# Designing a minibinder against MjaVIP

The target is the putative type II restriction enzyme MjaVIP from Methanocaldococcus jannaschii.

Target sequence: MLHFGGFIMEINHISKILEKEREEYIRNKVEEYLKQGFSKDDAVNKANQSWRTYIGHRIQDVIYNLLKKFLKDSGLKVTTDKALNNRNLPEELDKVKRLIAINYGEYLFLPDADVIVYKVENNDIKIIAIISVKNSFRERRFETTYWKLKLKESPVTSHIKVFLATPDKDNEISYKCPNGKPKKMRIILEYELDGIYFLKEDFEETEKAKHFGKIVEDIIEISKKL

Starting binder: SEEEIREKVEELAKRAEEAKDPETVIKIVRRLAEIAEESKDPELVRKIIRELLKIAEKARDPELVLEILLILFELLFRAWRERKEKE

In silico complex, binder last:
Amino acid sequence: MLHFGGFIMEINHISKILEKEREEYIRNKVEEYLKQGFSKDDAVNKANQSWRTYIGHRIQDVIYNLLKKFLKDSGLKVTTDKALNNRNLPEELDKVKRLIAINYGEYLFLPDADVIVYKVENNDIKIIAIISVKNSFRERRFETTYWKLKLKESPVTSHIKVFLATPDKDNEISYKCPNGKPKKMRIILEYELDGIYFLKEDFEETEKAKHFGKIVEDIIEISKKL
Amino acid sequence: SEEEIREKVEELAKRAEEAKDPETVIKIVRRLAEIAEESKDPELVRKIIRELLKIAEKARDPELVLEILLILFELLFRAWRERKEKE
Repeated sequence: MLHFGGFIMEINHISKILEKEREEYIRNKVEEYLKQGFSKDDAVNKANQSWRTYIGHRIQDVIYNLLKKFLKDSGLKVTTDKALNNRNLPEELDKVKRLIAINYGEYLFLPDADVIVYKVENNDIKIIAIISVKNSFRERRFETTYWKLKLKESPVTSHIKVFLATPDKDNEISYKCPNGKPKKMRIILEYELDGIYFLKEDFEETEKAKHFGKIVEDIIEISKKL
Repeated sequence: SEEEIREKVEELAKRAEEAKDPETVIKIVRRLAEIAEESKDPELVRKIIRELLKIAEKARDPELVLEILLILFELLFRAWRERKEKE
């Protein structure tokens, strides 16, 4: 297992740069909203909301690109729910979409998954995992667990691993309660999901809660069992 | 040679410090990343990562900073995996 000495200083430095970027982004956005006529308080609230949306999309892009690059040599392919919602899908992606869809009677819906990992063997497609990227747990806190539970209801999708990747910058699931026990949200997410992968150093590692650097190795291992 | 590669890394890092336009900086960053990807020397890889961190810290263009951070995440992730595989 990777311990703190290997890359902890480099990861901490990246976090420091990101905090400087956040501060500059918010300052610029507040100025922009003030010019639009918003009050100072409203401008600050809107700037913070804008940052959360912006950084969330950038983190999703980073995770997608890393997985695509590092899983390629293992014969694994990566797509996104955004790509699956495009019209005129290539046949391969249309099959991926159908294999991951959840049945709601007359309707079929895609689970809310940011990144999807699959493989192609002998013209057969197997979905390996979905990764949900969450920056904050203020809203839709258990959405990922809902999709895991729905995927478990069918033998066609029950094998699909559901992972959460998160910086957890507000320490909502990485920090413990004052009495030393894990927070309720951490307990439920860790119990229901197949893994939580943190984009930070400051959390307690468990069998399911790991540093993000472990995710490629885990996905490859899972794919060999299917 | 290894000494020539180390001198090239130091030259590239210096040029990135002196460059004024983001396009020149990102070209240098990508060249440094290529050297790190091809290297079997863990100390050289660590040096390159530290130089890229310095470049990101000094960059004034937000899109450039984020591009460098993406490249850094990739390199750190690769370096971690390569050490793990050799254990």

All structures and binding effects here are computed rather than measured, and the predictions may be mistaken.

## F77Q

The starting binder has no reliable placement on the target, so its F77, in helix 4, has no contacts to assign. What happens when this aromatic residue becomes a polar glutamine?

The mutant scores just as poorly as the start, which remains the running best. It also lacks a dependable pose, leaving no contacts to interpret.

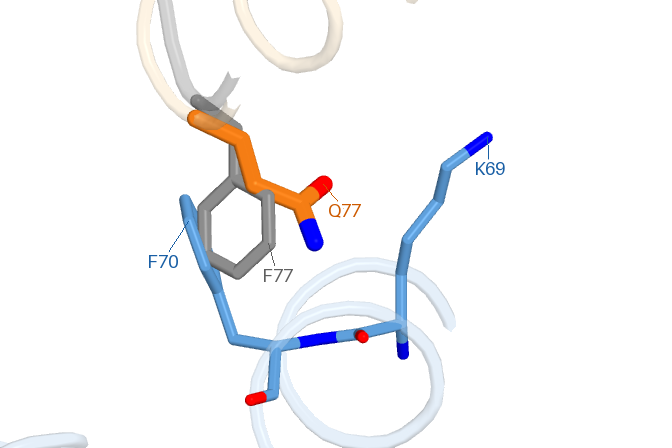
F77Q near target K69 and F70, with the old binder overlaid on the new pose, the old side chain gray, the new one orange and target residues blue. Each close-up shows one of several predicted models, with close polar atoms joined by dashes; a bond that most other predictions lack is treated as absent in the text.

## E74M+K84E

Binder E74 and K84, both in helix 4, likewise have no assignable contacts. What comes of removing the first charge and reversing the second?

Computed binding goes up, and this mutant becomes the running best. The binder now has a defined pose, with M74 against target N65, L66 and K69, and E84 in a salt bridge with target K214. Methionine probably suits the leucine and the lysine's hydrocarbon stem, while glutamate complements a charge that lysine would repel. Either mutation, or both, could be responsible.

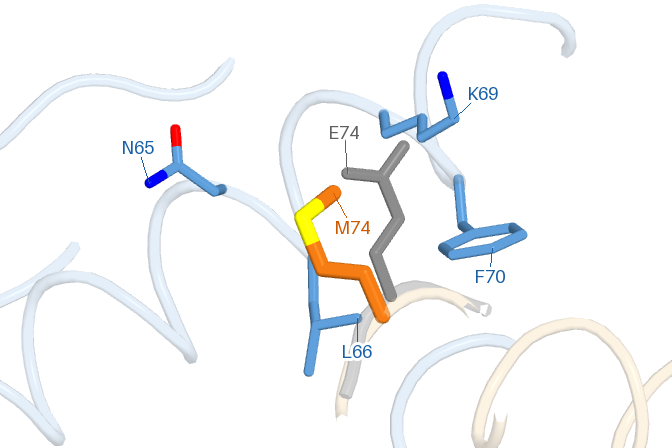
E74M with target N65, L66, K69 and F70.

## L76F

In helix 4, binder L76 rests against target F4 and F7. How does a phenylalanine fare beside these rings?

It scores far below the running best and is dropped. The binder can no longer be placed with confidence. The larger, more rigid side chain may not fit the space that leucine occupies, even among aromatic neighbours.

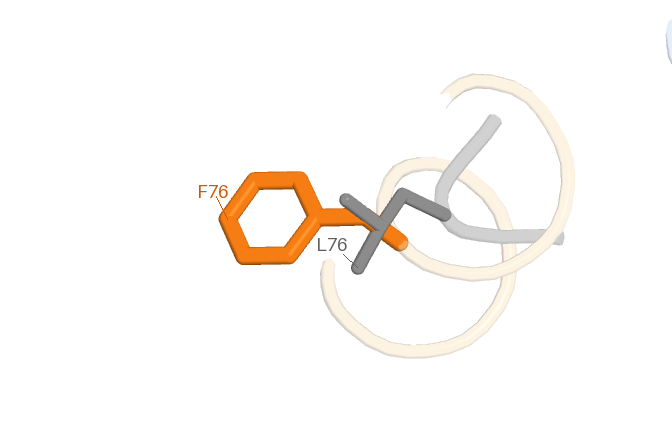
L76F, with the old binder overlaid on the new pose.

## F73W

Binder F73, in helix 4, touches target I14 and V62. Does enlarging its ring to tryptophan matter?

Computed binding is about unchanged, so F73 stays. W73 keeps target V62 but trades I14 for F4. Elsewhere, binder L70 gains target N65 while binder L69 loses target L18, among other shifts. The gains and losses may simply cancel.

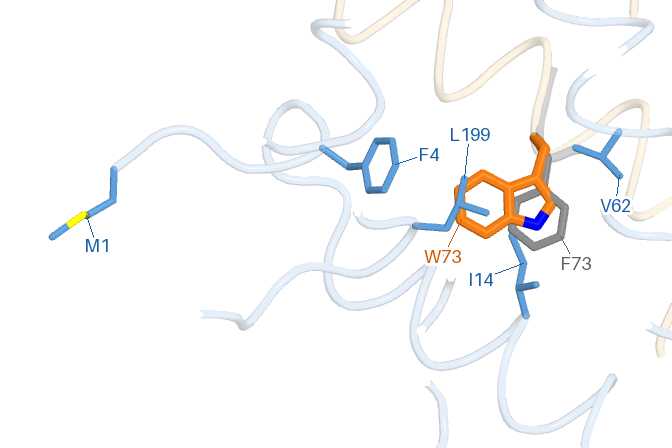
F73W with target M1, F4, I14, V62 and L199.

## I49V+R78E

Binder I49, in helix 3, lies against target F7 and E10, and binder R78, in helix 4, against target F70. What follows from trimming the first and reversing the charge of the second?

The mutant scores about level with the running best and is not kept. V49 retains target E10 but loses F7, while E78 retains target F70 and forms a salt bridge with K69. The bridge might offset the lost packing, or both effects might be small.

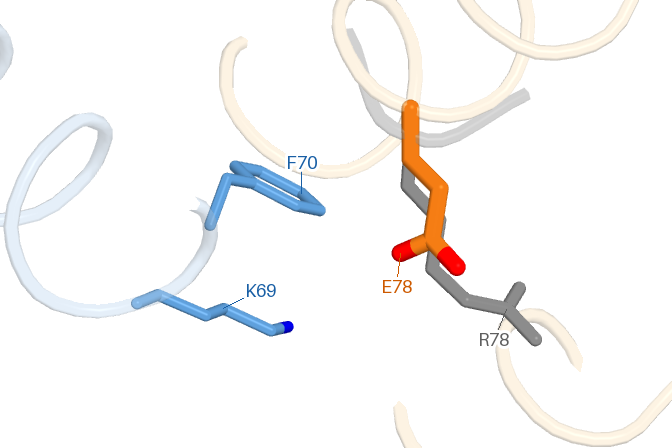
R78E with target K69 and F70.

## L66F

Binder L66, early in helix 4, contacts target Y54 and R58. What does a phenylalanine do here?

Computed binding goes up by a large margin, and L66F joins E74M+K84E in the running best. F66 keeps target Y54 and R58 and also reaches L18 and I55. The ring probably fills a hydrophobic recess that leucine only partly occupies. Further along the helix, binder R81 gains a salt bridge with target E217, which may contribute. The contrast with L76F shows how much a substitution depends on its surroundings.

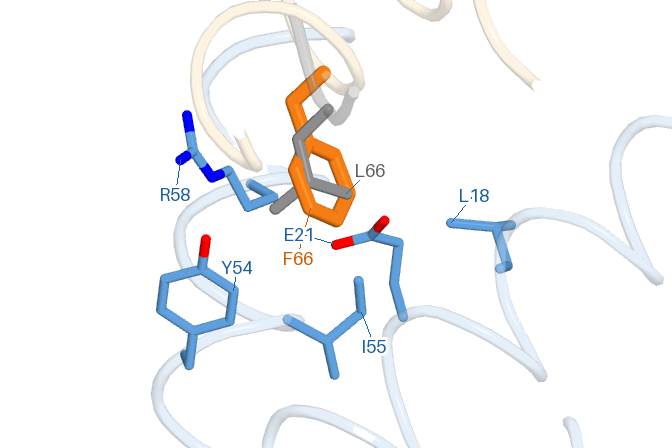
L66F with target L18, E21, Y54, I55 and R58.

## I71L+R78E+K86E

Binder I71, in helix 4, and K86, in the terminal loop, have no lasting target contacts, while R78 leans on target F70. What is the effect of a leucine and two charge reversals?

Computed binding hardly moves, and the running best stands. L71 still has no steady partner, E78 stays on target F70, and E86 hydrogen-bonds to target H3. A bond between two chain ends, both probably flexible, may be worth little.

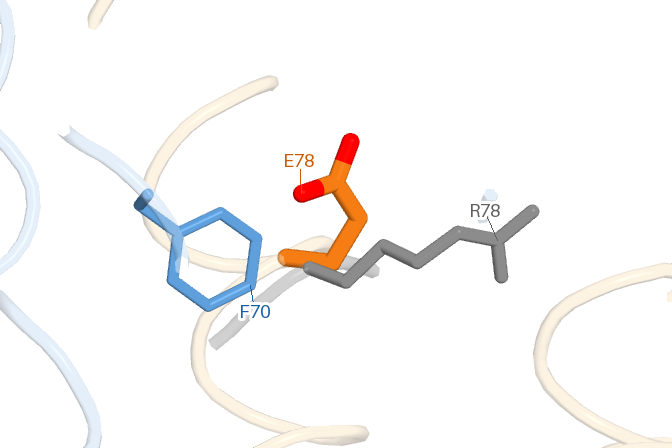
R78E with target F70.

## F73W+E82K

With F66 in place, binder F73 still touches target I14 and V62, and E82, in helix 4, makes no persistent contact. How do tryptophan and lysine compare?

They score about the same as the running best and are set aside. W73 meets target I14, L66 and L199, giving up V62, while K82 finds no regular partner. Binder E57 gains a salt bridge with target K16, but binder F77 loses target V216. The interface seems rearranged more than improved.

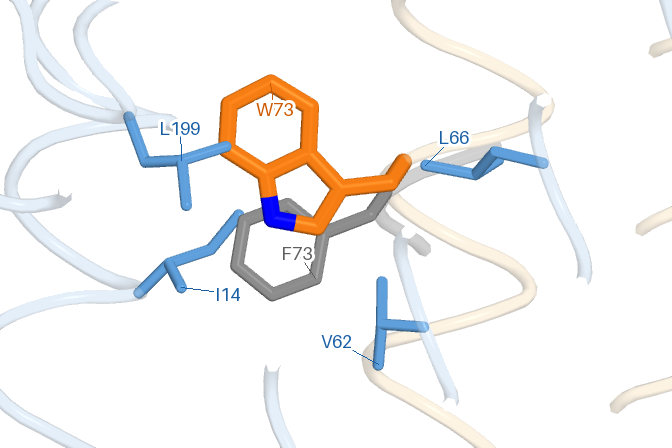
F73W with target I14, V62, L66 and L199.

## F73W+R78E

Binder F73 sits on target I14 and V62, and binder R78 on target F70. What if the larger ring is paired with the charge reversal at 78?

The result is roughly a tie, and neither mutation is kept. W73 adds target L199 to the old contacts, and E78 remains against target F70. Binder L69, M74 and W80 each give up some packing, which may balance the additions.

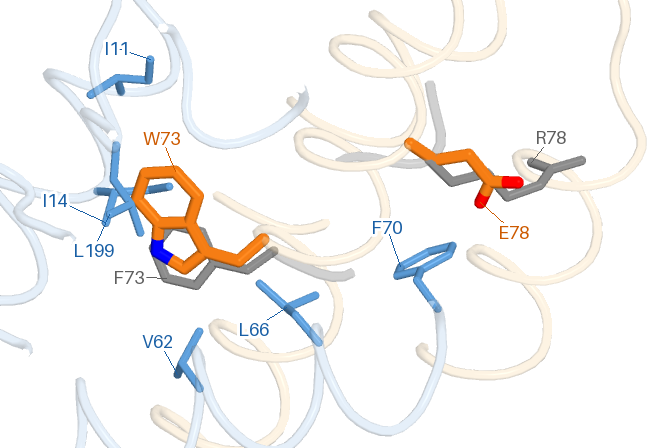
F73W+R78E with target I11, I14, V62, L66, F70 and L199.

## F73W+K86E

This mutant replaces binder F73, which contacts target I14 and V62, along with the unengaged loop residue K86. Where does it score?

It lands about even with the running best, which is retained. W73 extends to target F212 while holding I14 and V62, and E86 touches target L2. Binder R81 loses its salt bridge with target E217, but binder E85 no longer sits near that same negative charge, so an attraction and a repulsion may disappear together.

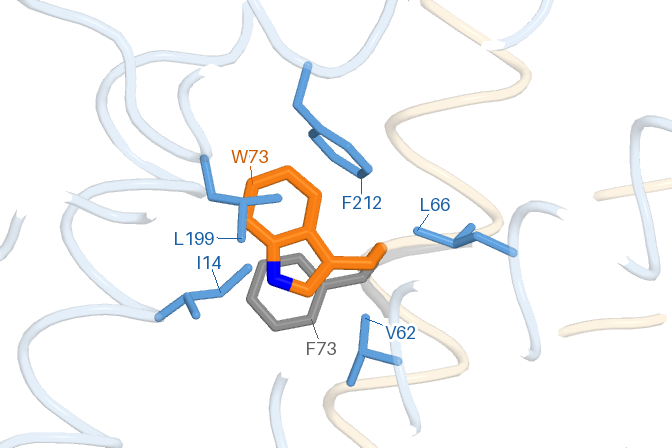
F73W with target I14, V62, L66, L199 and F212.

## I71L+F73W+R78E

Binder I71 has no stable partner, F73 meets target I14 and V62, and R78 meets target F70. What do these helix 4 mutations do in combination?

They leave computed binding essentially where it was and are not carried forward. L71 remains unengaged, W73 adds target L199, and E78 keeps target F70. Both arginine and glutamate can lie against that ring, which suggests that the contact depends little on charge.

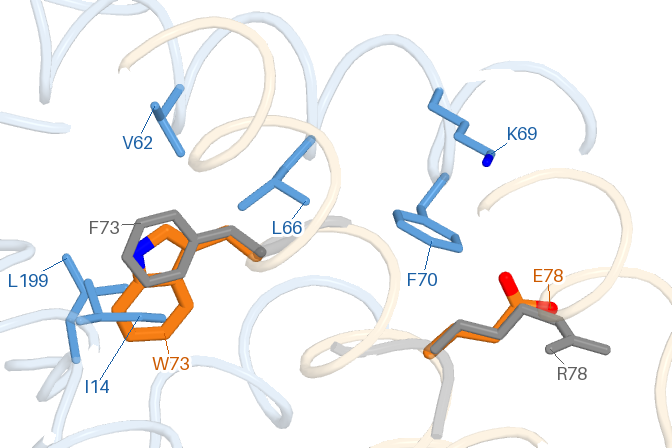
F73W and R78E with target I14, V62, L66, K69, F70 and L199.

## L64M+F73W+E82K

Neither L64 nor E82, in the binder's helix 4, contacts the target consistently, whereas F73 touches target I14 and V62. What happens when methionine at 64 accompanies F73W+E82K?

The mutant scores slightly above the running best and replaces it, carrying all three mutations forward. W73 contacts target I14, V62 and L199, while M64 and K82 have no steady partners. Binder F77 gains target I215, and binder W80 gains target L199 and a hydrogen bond to E201.

Since F73W+E82K alone is neutral, L64M appears to tip the balance in this combination, perhaps by adjusting how helix 4 sits. No contact of its own explains the small gain.

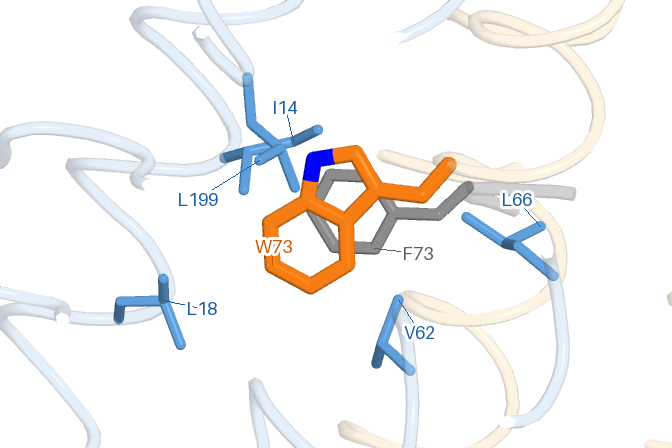
F73W with target I14, L18, V62, L66 and L199.

## R50H+F77T

Binder R50, in helix 3, forms a salt bridge with target E10. Binder F77 nestles among target F70, F212, G213, I215 and V216. How do histidine and threonine serve in their places?

Computed binding goes down sharply, and the mutant is discarded. H50 has no lasting target contact, and T77 keeps target F70, G213 and V216 but loses F212 and I215. Histidine is probably too short and too weakly charged to replace arginine, and threonine too small to fill the hydrophobic patch. Their shares of the loss cannot be separated.

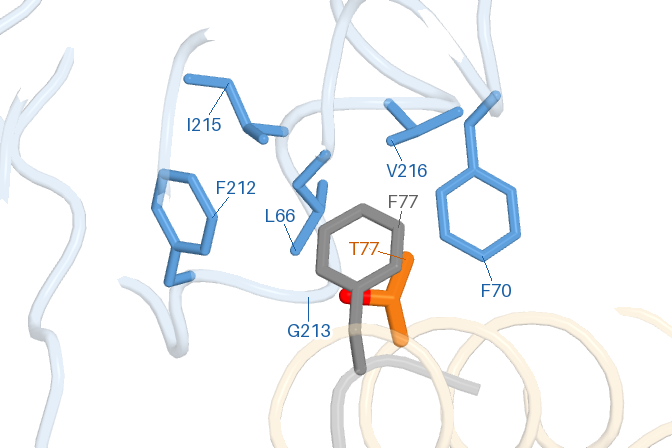
F77T with target L66, F70, F212, G213, I215 and V216.

## I49H

Binder I49 lies against target F7 and E10. What does histidine do beside this ring and this acid?

The mutant scores far below the running best, so I49 stays. No reliable pose remains. Valine is tolerated here in I49V+R78E even without reaching target F7, so the likelier problem is histidine's polarity or shape, which could disturb the interface or the binder's own packing.

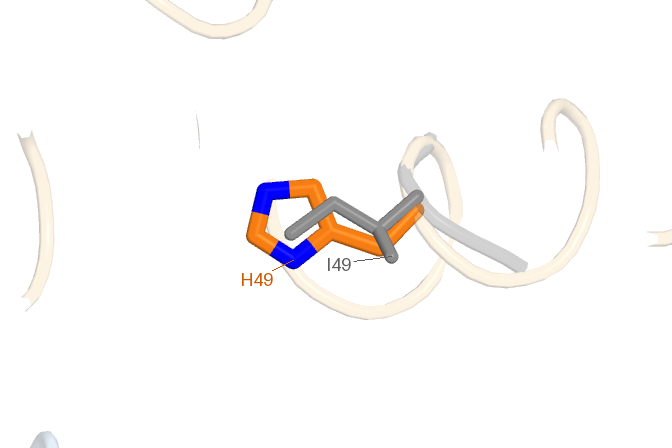
I49H, with the old binder overlaid on the new pose.

## E74M+K84E+L66F+L64M+F73W+E82K

The best design overall carries these six mutations. It scores far above the start and has a confidently predicted interface.

Final binder: SEEEIREKVEELAKRAEEAKDPETVIKIVRRLAEIAEESKDPELVRKIIRELLKIAEKARDPEMVFEILLILWMLLFRAWRKREEKE

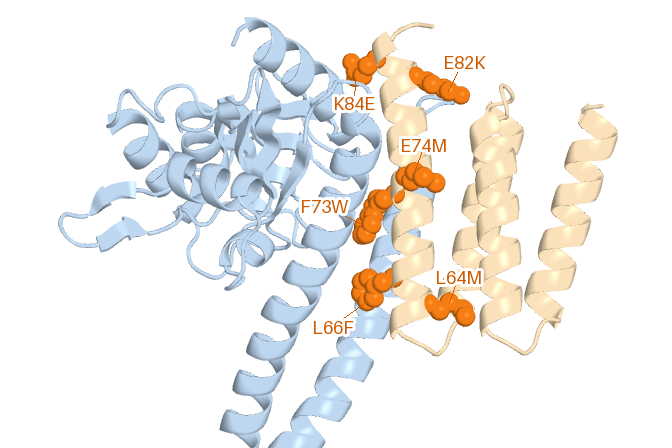
The final complex, with the target pale blue, the binder pale orange and side chains that differ from the start as orange spheres.

The predictions favor a long hydrophobic face on binder helix 4. The clearest preference is for phenylalanine over leucine at 66, against target L18, Y54, I55 and R58. Binder position 73 accepts phenylalanine or tryptophan. Binder F77 and W80 cover the region around target F212, although W80 is never varied. Binder M74 and E84 are favored as a pair, but in the final model E84 only rests against target K214 and lies near the like-charged E205.

On helix 3, the models favor an aliphatic residue at 49 and place binder R46 and R50 in salt bridges with target E10. Further bridges join binder E63, R81 and R83 to target R58, E217 and E201, respectively.

For predicted binding, the changes to avoid in the binder are phenylalanine at 76, histidine at 49, and the combined loss of R50 and the ring at 77. Charge reversals at 78, 82 and 86 show no clear benefit of their own.